A binder for this site on an Actinomycetes nitroreductase faces a mixed surface: nonpolar patches, charged side chains, and loops with exposed backbone. The chemical problem is to cover that surface while compensating the polar groups for the water they lose.

The target sequence is: MGFRALVLTTTGAKTGAERTTPVGYFPDEDGSWLIVASANGAAGNPGWYYNIGAHPDKVRAEVDGRTVAVAPQQLRGPEREAAWKRITAAAPRFAQYQKKTDRELPIIRLTPQY

The starting binder, a nanobody, is: EVQLVESGGGLVQPGRSLTLSCAASGFTFSDYQMGWYRQAPGKQRELVAAIDDFLIYYADSVKGRFTISRDNAKNSIYLQMNSLRPEDTALYYCAATDLLDDDKRYWGQGTQVTVSS

The predicted pose of the binder on its target:
């Protein structure tokens, strides 16, 4: 069985078209989810990262067959640092992805909007 | 140039199994998320399973019955479909989605799976 994934739906930053992408996630406190814009350690951010930045009010996540609107928040500073430690402890390959690139891999908290 | 070629479809009875294969060429396999989509008559194309270096995803309708796998040496992905049901009847497409540009998605021509008594 592979790593746990959600289907992220975003709105294209340039096109305005709806995009769907399976993304691995980590449970966070309060029923939110953490996702990492790693693109497996590529030098650039994945397209969904920019889509979220351009249209943060049009983000949805499908988890366990149910789709819910989410409020995205990029984690920064000590909060990002703590999340990174938890993520790399649970999935050590993210530390390897970080080694492949000079960019700090963004961590996004997705908070369900029930 | 990117090519995706599906095979392994057919007509089977409910409860039986099929294995779909997709041979890929023309790109660096690890730069893409590979997946299987399906489209039943009169319905929208839907994601069935996806795989990349990090994750494996399954639609809820196929969890526990379908298994996606990949062989990087052969630039191929597979979909093992067990316990097939009539509602699995569809044209199945192999897809490759660029990890950086989600507008860059390539499709195969599809292979038909028909599950019928």
């Amino acid at each position: 069985m592979g790593f746990r994934a959600l289907v992220l739906t975003t709105t294209g930053a340039k096109t305005g078209a709806e995009r769907t992408t399976p993304v691995g996630y980590f449970p966070d406190e309060d029923g939110s989810w953490l996702i990492v814009a790693s693109a497996n350690g590529a030098a650039g951010n994945p397209g969904w990262y920019y889509n979220i930045g351009a249209h943060p009010d049009k983000v949805r996540a499908e988890v366990d067959g149910r789709t819910v609107a989410v409020a995205p928040q990029q984690l920064r500073g000590p909060e990002r640092e703590a999340a990174w430690k938890r993520i790399t402890a649970a999935a050590p390959r993210f530390a390897q992805y970080q080694k492949k690139t000079d960019r700090e891999l963004p961590i996004i908290r997705l908070t369900p909007q029930y | 140039e990117v090519q995706l070629v599906e095979s392994g479809g057919g007509l089977v009875q409910p409860g039986r199994s099929l294995t779909l294969s997709c041979a890929a060429s023309g790109f660096t396999f690890s730069d893409y998320q590979m997946g299987w989509y399906r489209q039943a008559p009169g319905k929208q194309r839907e994601l069935v399973a996806a795989i990349d270096d990090f994750l494996i995803y399954y639609a809820d309708s196929v969890k526990g019955r379908f298994t996606i796998s990949r062989d990087n040496a052969k630039n191929s992905i597979y979909l093992q479909m067990n316990s097939l049901r009539p509602e699995d009847t569809a044209l199945y497409y192999c897809a490759a989605t660029d990890l950086l540009d989600d507008d860059k998605r390539y499709w195969g021509q599809g292979t038909q799976v028909t599950v019928s008594s």

Residues are numbered sequentially along each chain, without an antibody numbering scheme. All structures, and all judgments of whether binding rises, falls or holds, are computed rather than measured. Each trial modifies the baseline, meaning the best design so far.

Trial 1 checks D53E and F54Q in silico, and the pair looks like a wash. Position 53 loses its backbone hydrogen bond to target R93. Glutamine at 54 gives up the ring's contacts with target F3 and R93 but hydrogen-bonds to target S38, which may partly compensate. Binder D102 also loses its salt bridge to target R19. The starting design remains the baseline.

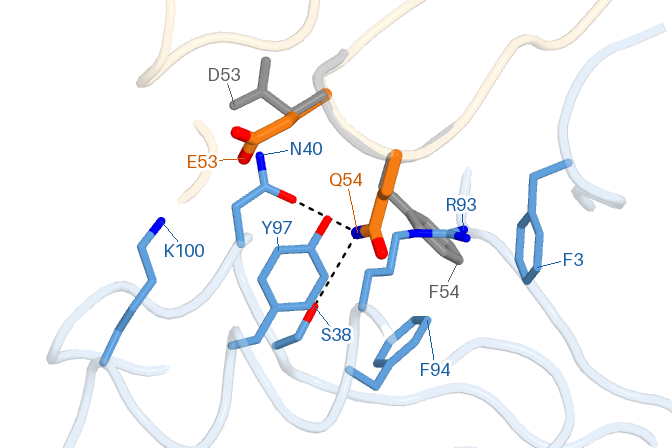
D53E and F54Q near target F3, S38 and R93, with old side chains gray, new ones orange and target residues blue. Here and below, any dashes link polar atoms that lie close in one sampled model; the text counts only contacts that most of the models share.

In trial 2, predicted binding after L100V improves. The shorter valine lets go of target A42 but keeps the contact with target G44 and the backbone hydrogen bond to target G47. Binder L99 gains target A39, and other contacts come and go. A compact side chain may let CDR3, the third binding loop, settle better here. L100V is carried forward.

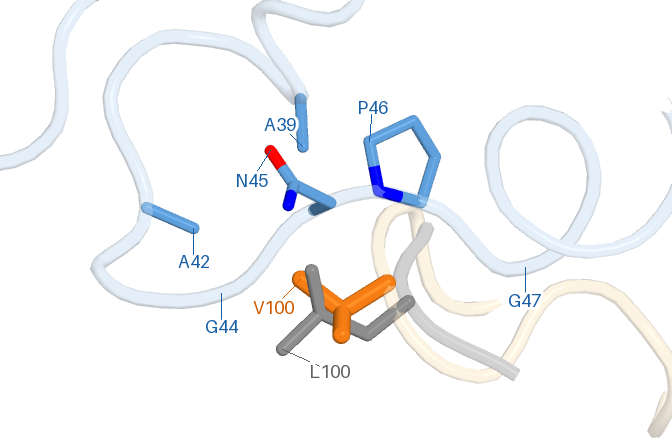
L100V beside target A42, G44 and G47.

In trial 3, L55V with D98G is predicted to improve binding. Valine retains target V23 while releasing A5 and P22, and binder Y57 regains target P22. Position 98 has no steady contact before or after, so the contacts do not readily explain the gain, though glycine may ease the loop's turn. Both substitutions join the baseline.

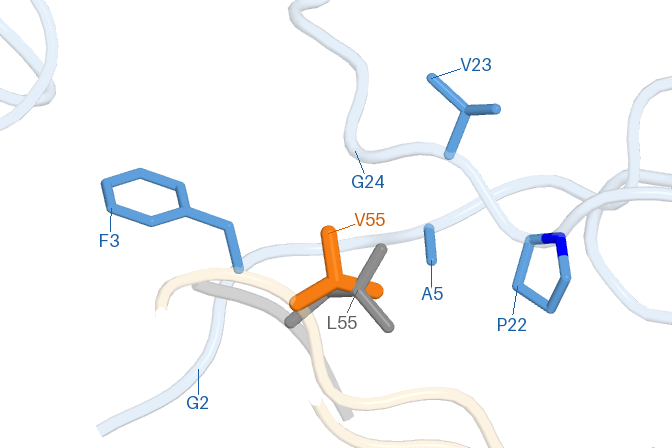
L55V near target A5, P22 and V23.

With S30D, L99E and K104E in trial 4, the modelled complex seems far more loosely bound. Binder L99 lay against target A39 and N40, whereas glutamate only hydrogen-bonds to N40. Binder D30 and E104 find no steady partner, and binder D102 loses hydrogen bonds to the backbone of target G47 and W48. Unpaired charge may be costly, but no substitution can be blamed individually. None is kept.

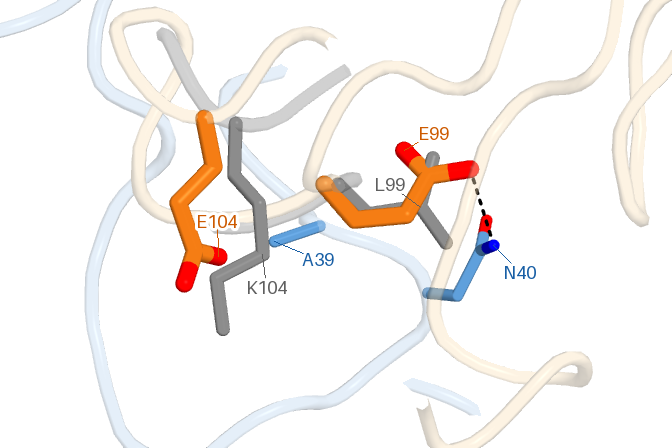
L99E and K104E, with target A39 and N40.

For trial 5, consider V55N and V100Y. Relative to the baseline, predicted affinity is sharply lowered. The valines rested against target V23 and G44, respectively, but the variant cannot be placed reliably, so its contacts are unknown. A polar amide may suit the first spot poorly, or a large ring may crowd the second. Both valines stay.

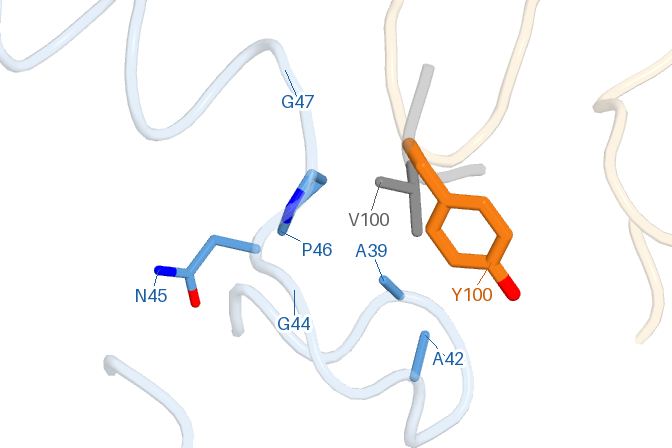
V100Y, with target G44, P46 and G47.

Trial 6 checks D31N, L99E and K104E in silico, and the set looks like an upgrade. The pose shifts. Binder N31, unlike the aspartate, touches target A42 and hydrogen-bonds to target K100. Binder E99 accepts hydrogen bonds from the backbone of target A43 and G44, and the previously idle position 104 forms a salt bridge with target R19. Binder S30, G98 and D101 gain polar links to target N40, G47 and K14, respectively.

Trial 4 contained the same glutamates, so their value appears to depend on CDR1, the first binding loop, where this variant removes an acid instead of adding one. All three substitutions are carried forward.

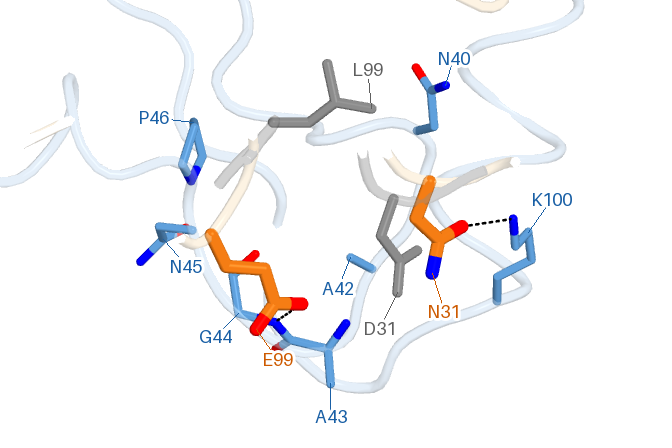
L99E and D31N near target A42, A43, G44 and K100, with the old binder laid onto the new pose.

In trial 7, G98S is predicted to weaken binding greatly. The glycine's backbone hydrogen bond to target G47 disappears, the pose shifts, and binder N31 and E99 both leave target A42. Glycine allows backbone angles and close approaches that other residues resist, so even a small side chain probably disrupts this arrangement. The glycine stays.

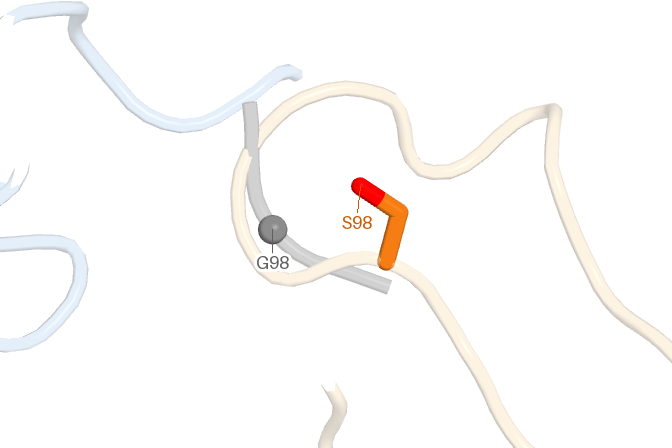
G98S, with no target residue close enough to be drawn.

With S30K, F54I and E104Y in trial 8, the modelled complex seems much looser. Lysine loses the backbone hydrogen bond to target N40, and tyrosine only grazes target R19, where glutamate made a salt bridge. Isoleucine still meets target F3 and F94. The lost polar links are plausible causes, though this trial cannot separate them. The baseline is unchanged.

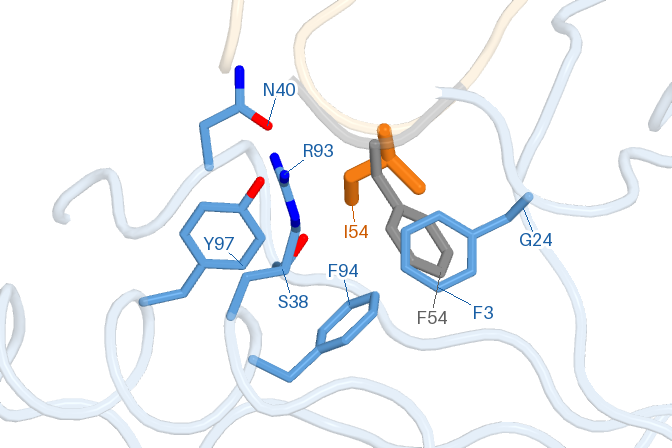
F54I near target F3, N40, F94 and Y97.

For trial 9, consider F54I alone. Predicted affinity is neither clearly raised nor lowered. Isoleucine keeps target F3, R93 and F94, trading G24, F26 and A91 for Y97. This patch apparently does not require an aromatic ring, which points to S30K, E104Y or the combination as the trouble in trial 8. The baseline retains phenylalanine.

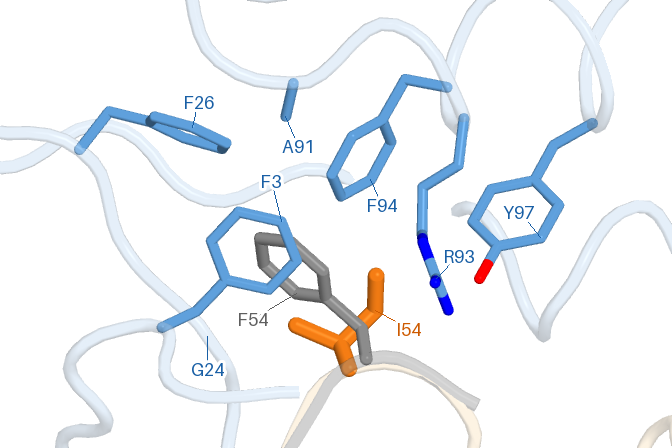
F54I among target F3, F26, R93, F94 and Y97.

Trial 10 checks G98N, D102I and R105K in silico, and they look like a major downgrade. Binder D102 hydrogen-bonded to the backbone of target A13, K14 and T15 and paired with target R19. Isoleucine offers only nonpolar contact, with target R19, G47 and W48. Position 98 loses its bond to target G47, lysine drops arginine's bonds to target T20 and T21, and the pose shifts. Any of these losses could matter, and the set is discarded.

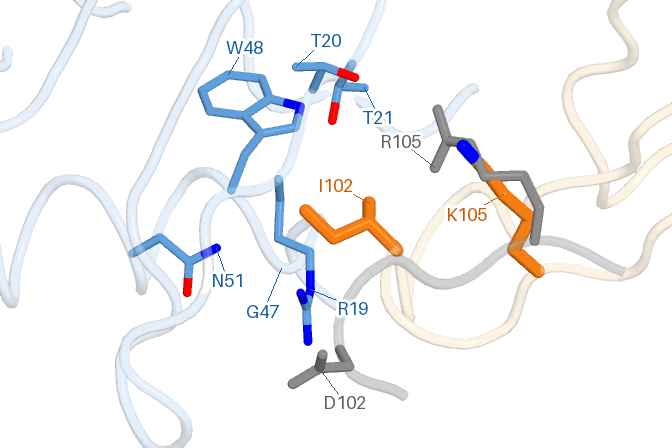
D102I and R105K near target R19, T20 and T21, with the old binder laid onto the new pose.

In trial 11, predicted binding after F54I, G98D and D102P deteriorates steeply. Proline has neither a carboxylate nor a backbone NH, and the polar network at 102 gives way to simple contact with target G47. Position 98 again loses its backbone bond as the pose shifts. Since F54I alone was tolerated, the CDR3 substitutions are the likelier causes. Nothing is kept.

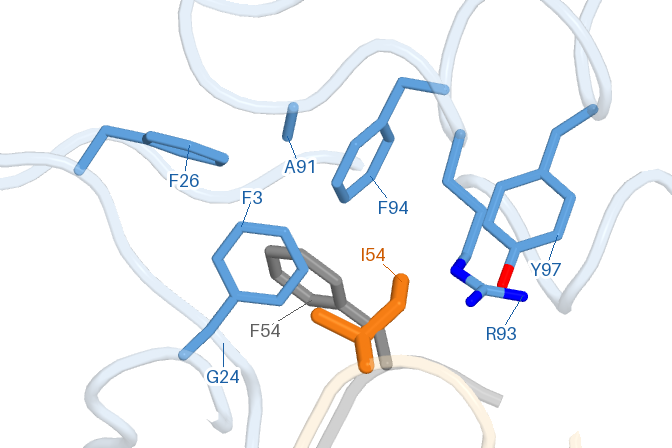
F54I, with target F3, G24, R93 and F94.

In trial 12, N31D with E99I is expected to weaken binding severely. Aspartate at 31 loses target A42 and K100. Isoleucine touches target A39, but its side chain cannot accept hydrogen bonds from target A43 and G44. The pose shifts, and binder D53 loses its salt bridge to target R93, suggesting that these positions help orient the whole nanobody. The baseline stands.

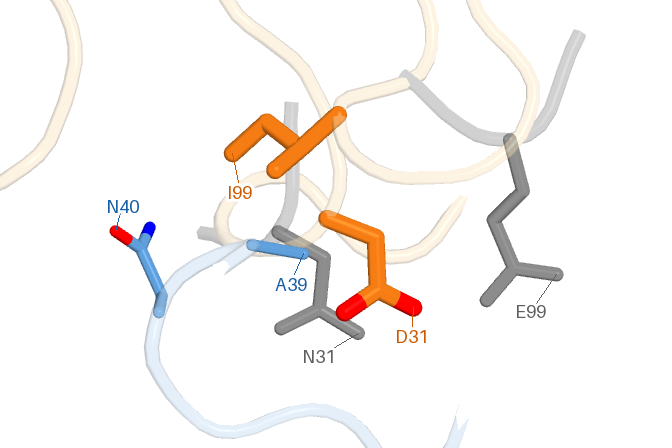
E99I and N31D near target A39 and N40, with the old binder laid onto the new pose.

With V100Q and E104Q in trial 13, the modelled complex seems far less tightly bound. Position 100 merely brushes target G47 either way, while position 104 loses its salt bridge to target R19. Glutamine is shaped like glutamate but neutral, so charge is the likely issue, consistent with trial 8, although V100Q may contribute. Neither is adopted.

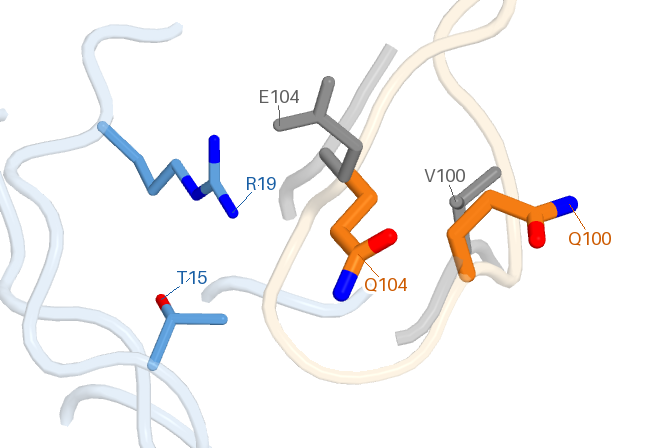
E104Q and V100Q, with target T15 and R19.

For trial 14, consider Y57N. Relative to the baseline, computed affinity is greatly lowered. The tyrosine lay across target V7 and P22, and the variant yields no trustworthy pose. A short, polar asparagine probably cannot cover this nonpolar strand surface. Tyrosine stays.

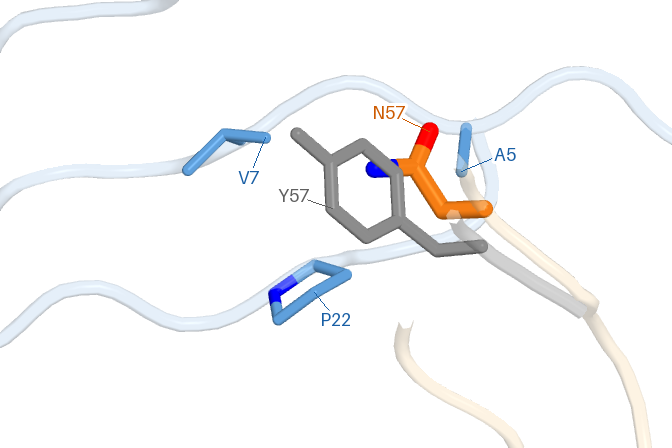
Y57N, with target A5, V7 and P22.

Trial 15 checks N31G, D52W and D53E in silico, and the result looks like a large downgrade. In the baseline, binder N31 engages target A42 and K100, binder D53 holds target R93 and Y97, and binder D52 skims target N40. The variant's placement is too uncertain to interpret. D53E was tolerated in trial 1, in a different setting, so the lost amide or bulky tryptophan may matter more. All three are dropped.

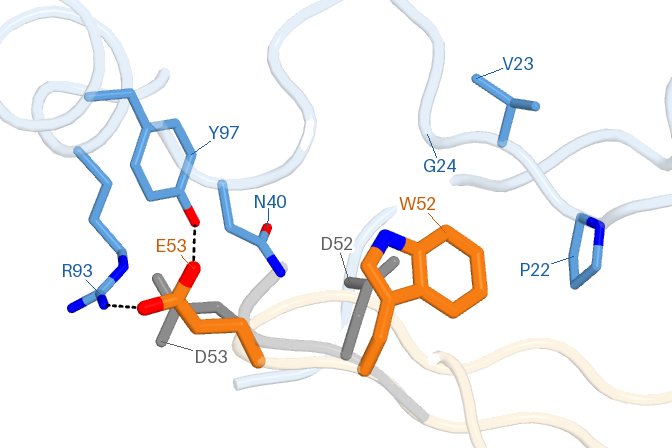
D53E and D52W, with target N40, R93 and Y97.

In trial 16, predicted binding after D53Y and D102Q deteriorates sharply. The aspartates formed salt bridges with target R93 and R19, respectively, and both replacements are larger and neutral. Lost charge pairing is a reasonable inference, but there is no dependable pose to confirm it. The baseline holds.

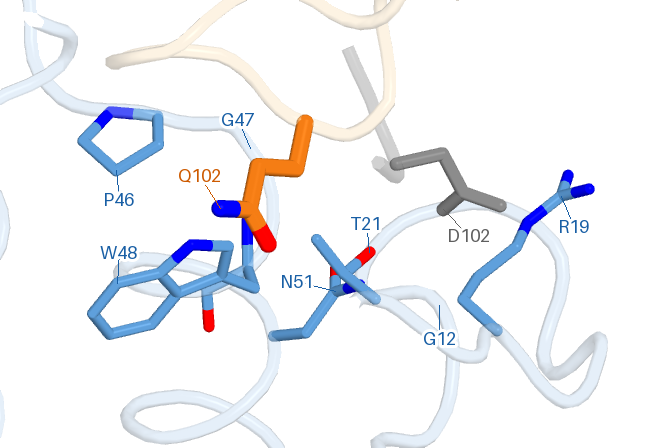
D102Q near target G12, R19 and N51, with the variant laid onto the earlier design's pose.

The best design is that of trial 6, carrying D31N, L55V, D98G, L99E, L100V and K104E. It is predicted to bind far better than the start, with a confidently modelled interface.

Its sequence is: EVQLVESGGGLVQPGRSLTLSCAASGFTFSNYQMGWYRQAPGKQRELVAAIDDFVIYYADSVKGRFTISRDNAKNSIYLQMNSLRPEDTALYYCAATGEVDDDERYWGQGTQVTVSS

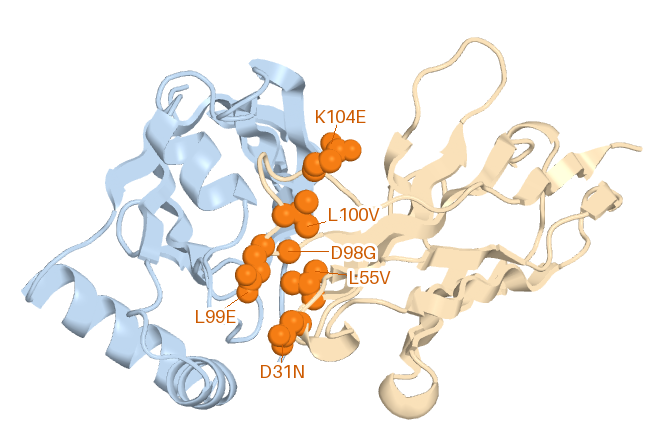
The final complex, with the target pale blue, the binder pale orange and side chains that differ from the start as orange spheres.

Against this target, the predictions favor an acidic CDR3 whose charges have specific partners: binder D102 and E104 at target R19, binder D101 at target K14, and binder E99 at the backbone of target A43 and G44. The glutamates are favored alongside binder S30 and a neutral N31, while binder D53 and R105 add polar links to target R93 and T21, respectively. Most of this evidence comes from contacts and grouped substitutions.

Single substitutions give firmer support to glycine at binder position 98 and tyrosine at 57, over target V7 and P22. Binder position 54 accepts phenylalanine or isoleucine, and compact valines suit 55 and 100. The predictions disfavor a side chain at 98, a small polar residue at 57, and combinations that remove paired acids, add an acid to CDR1, or enlarge position 100.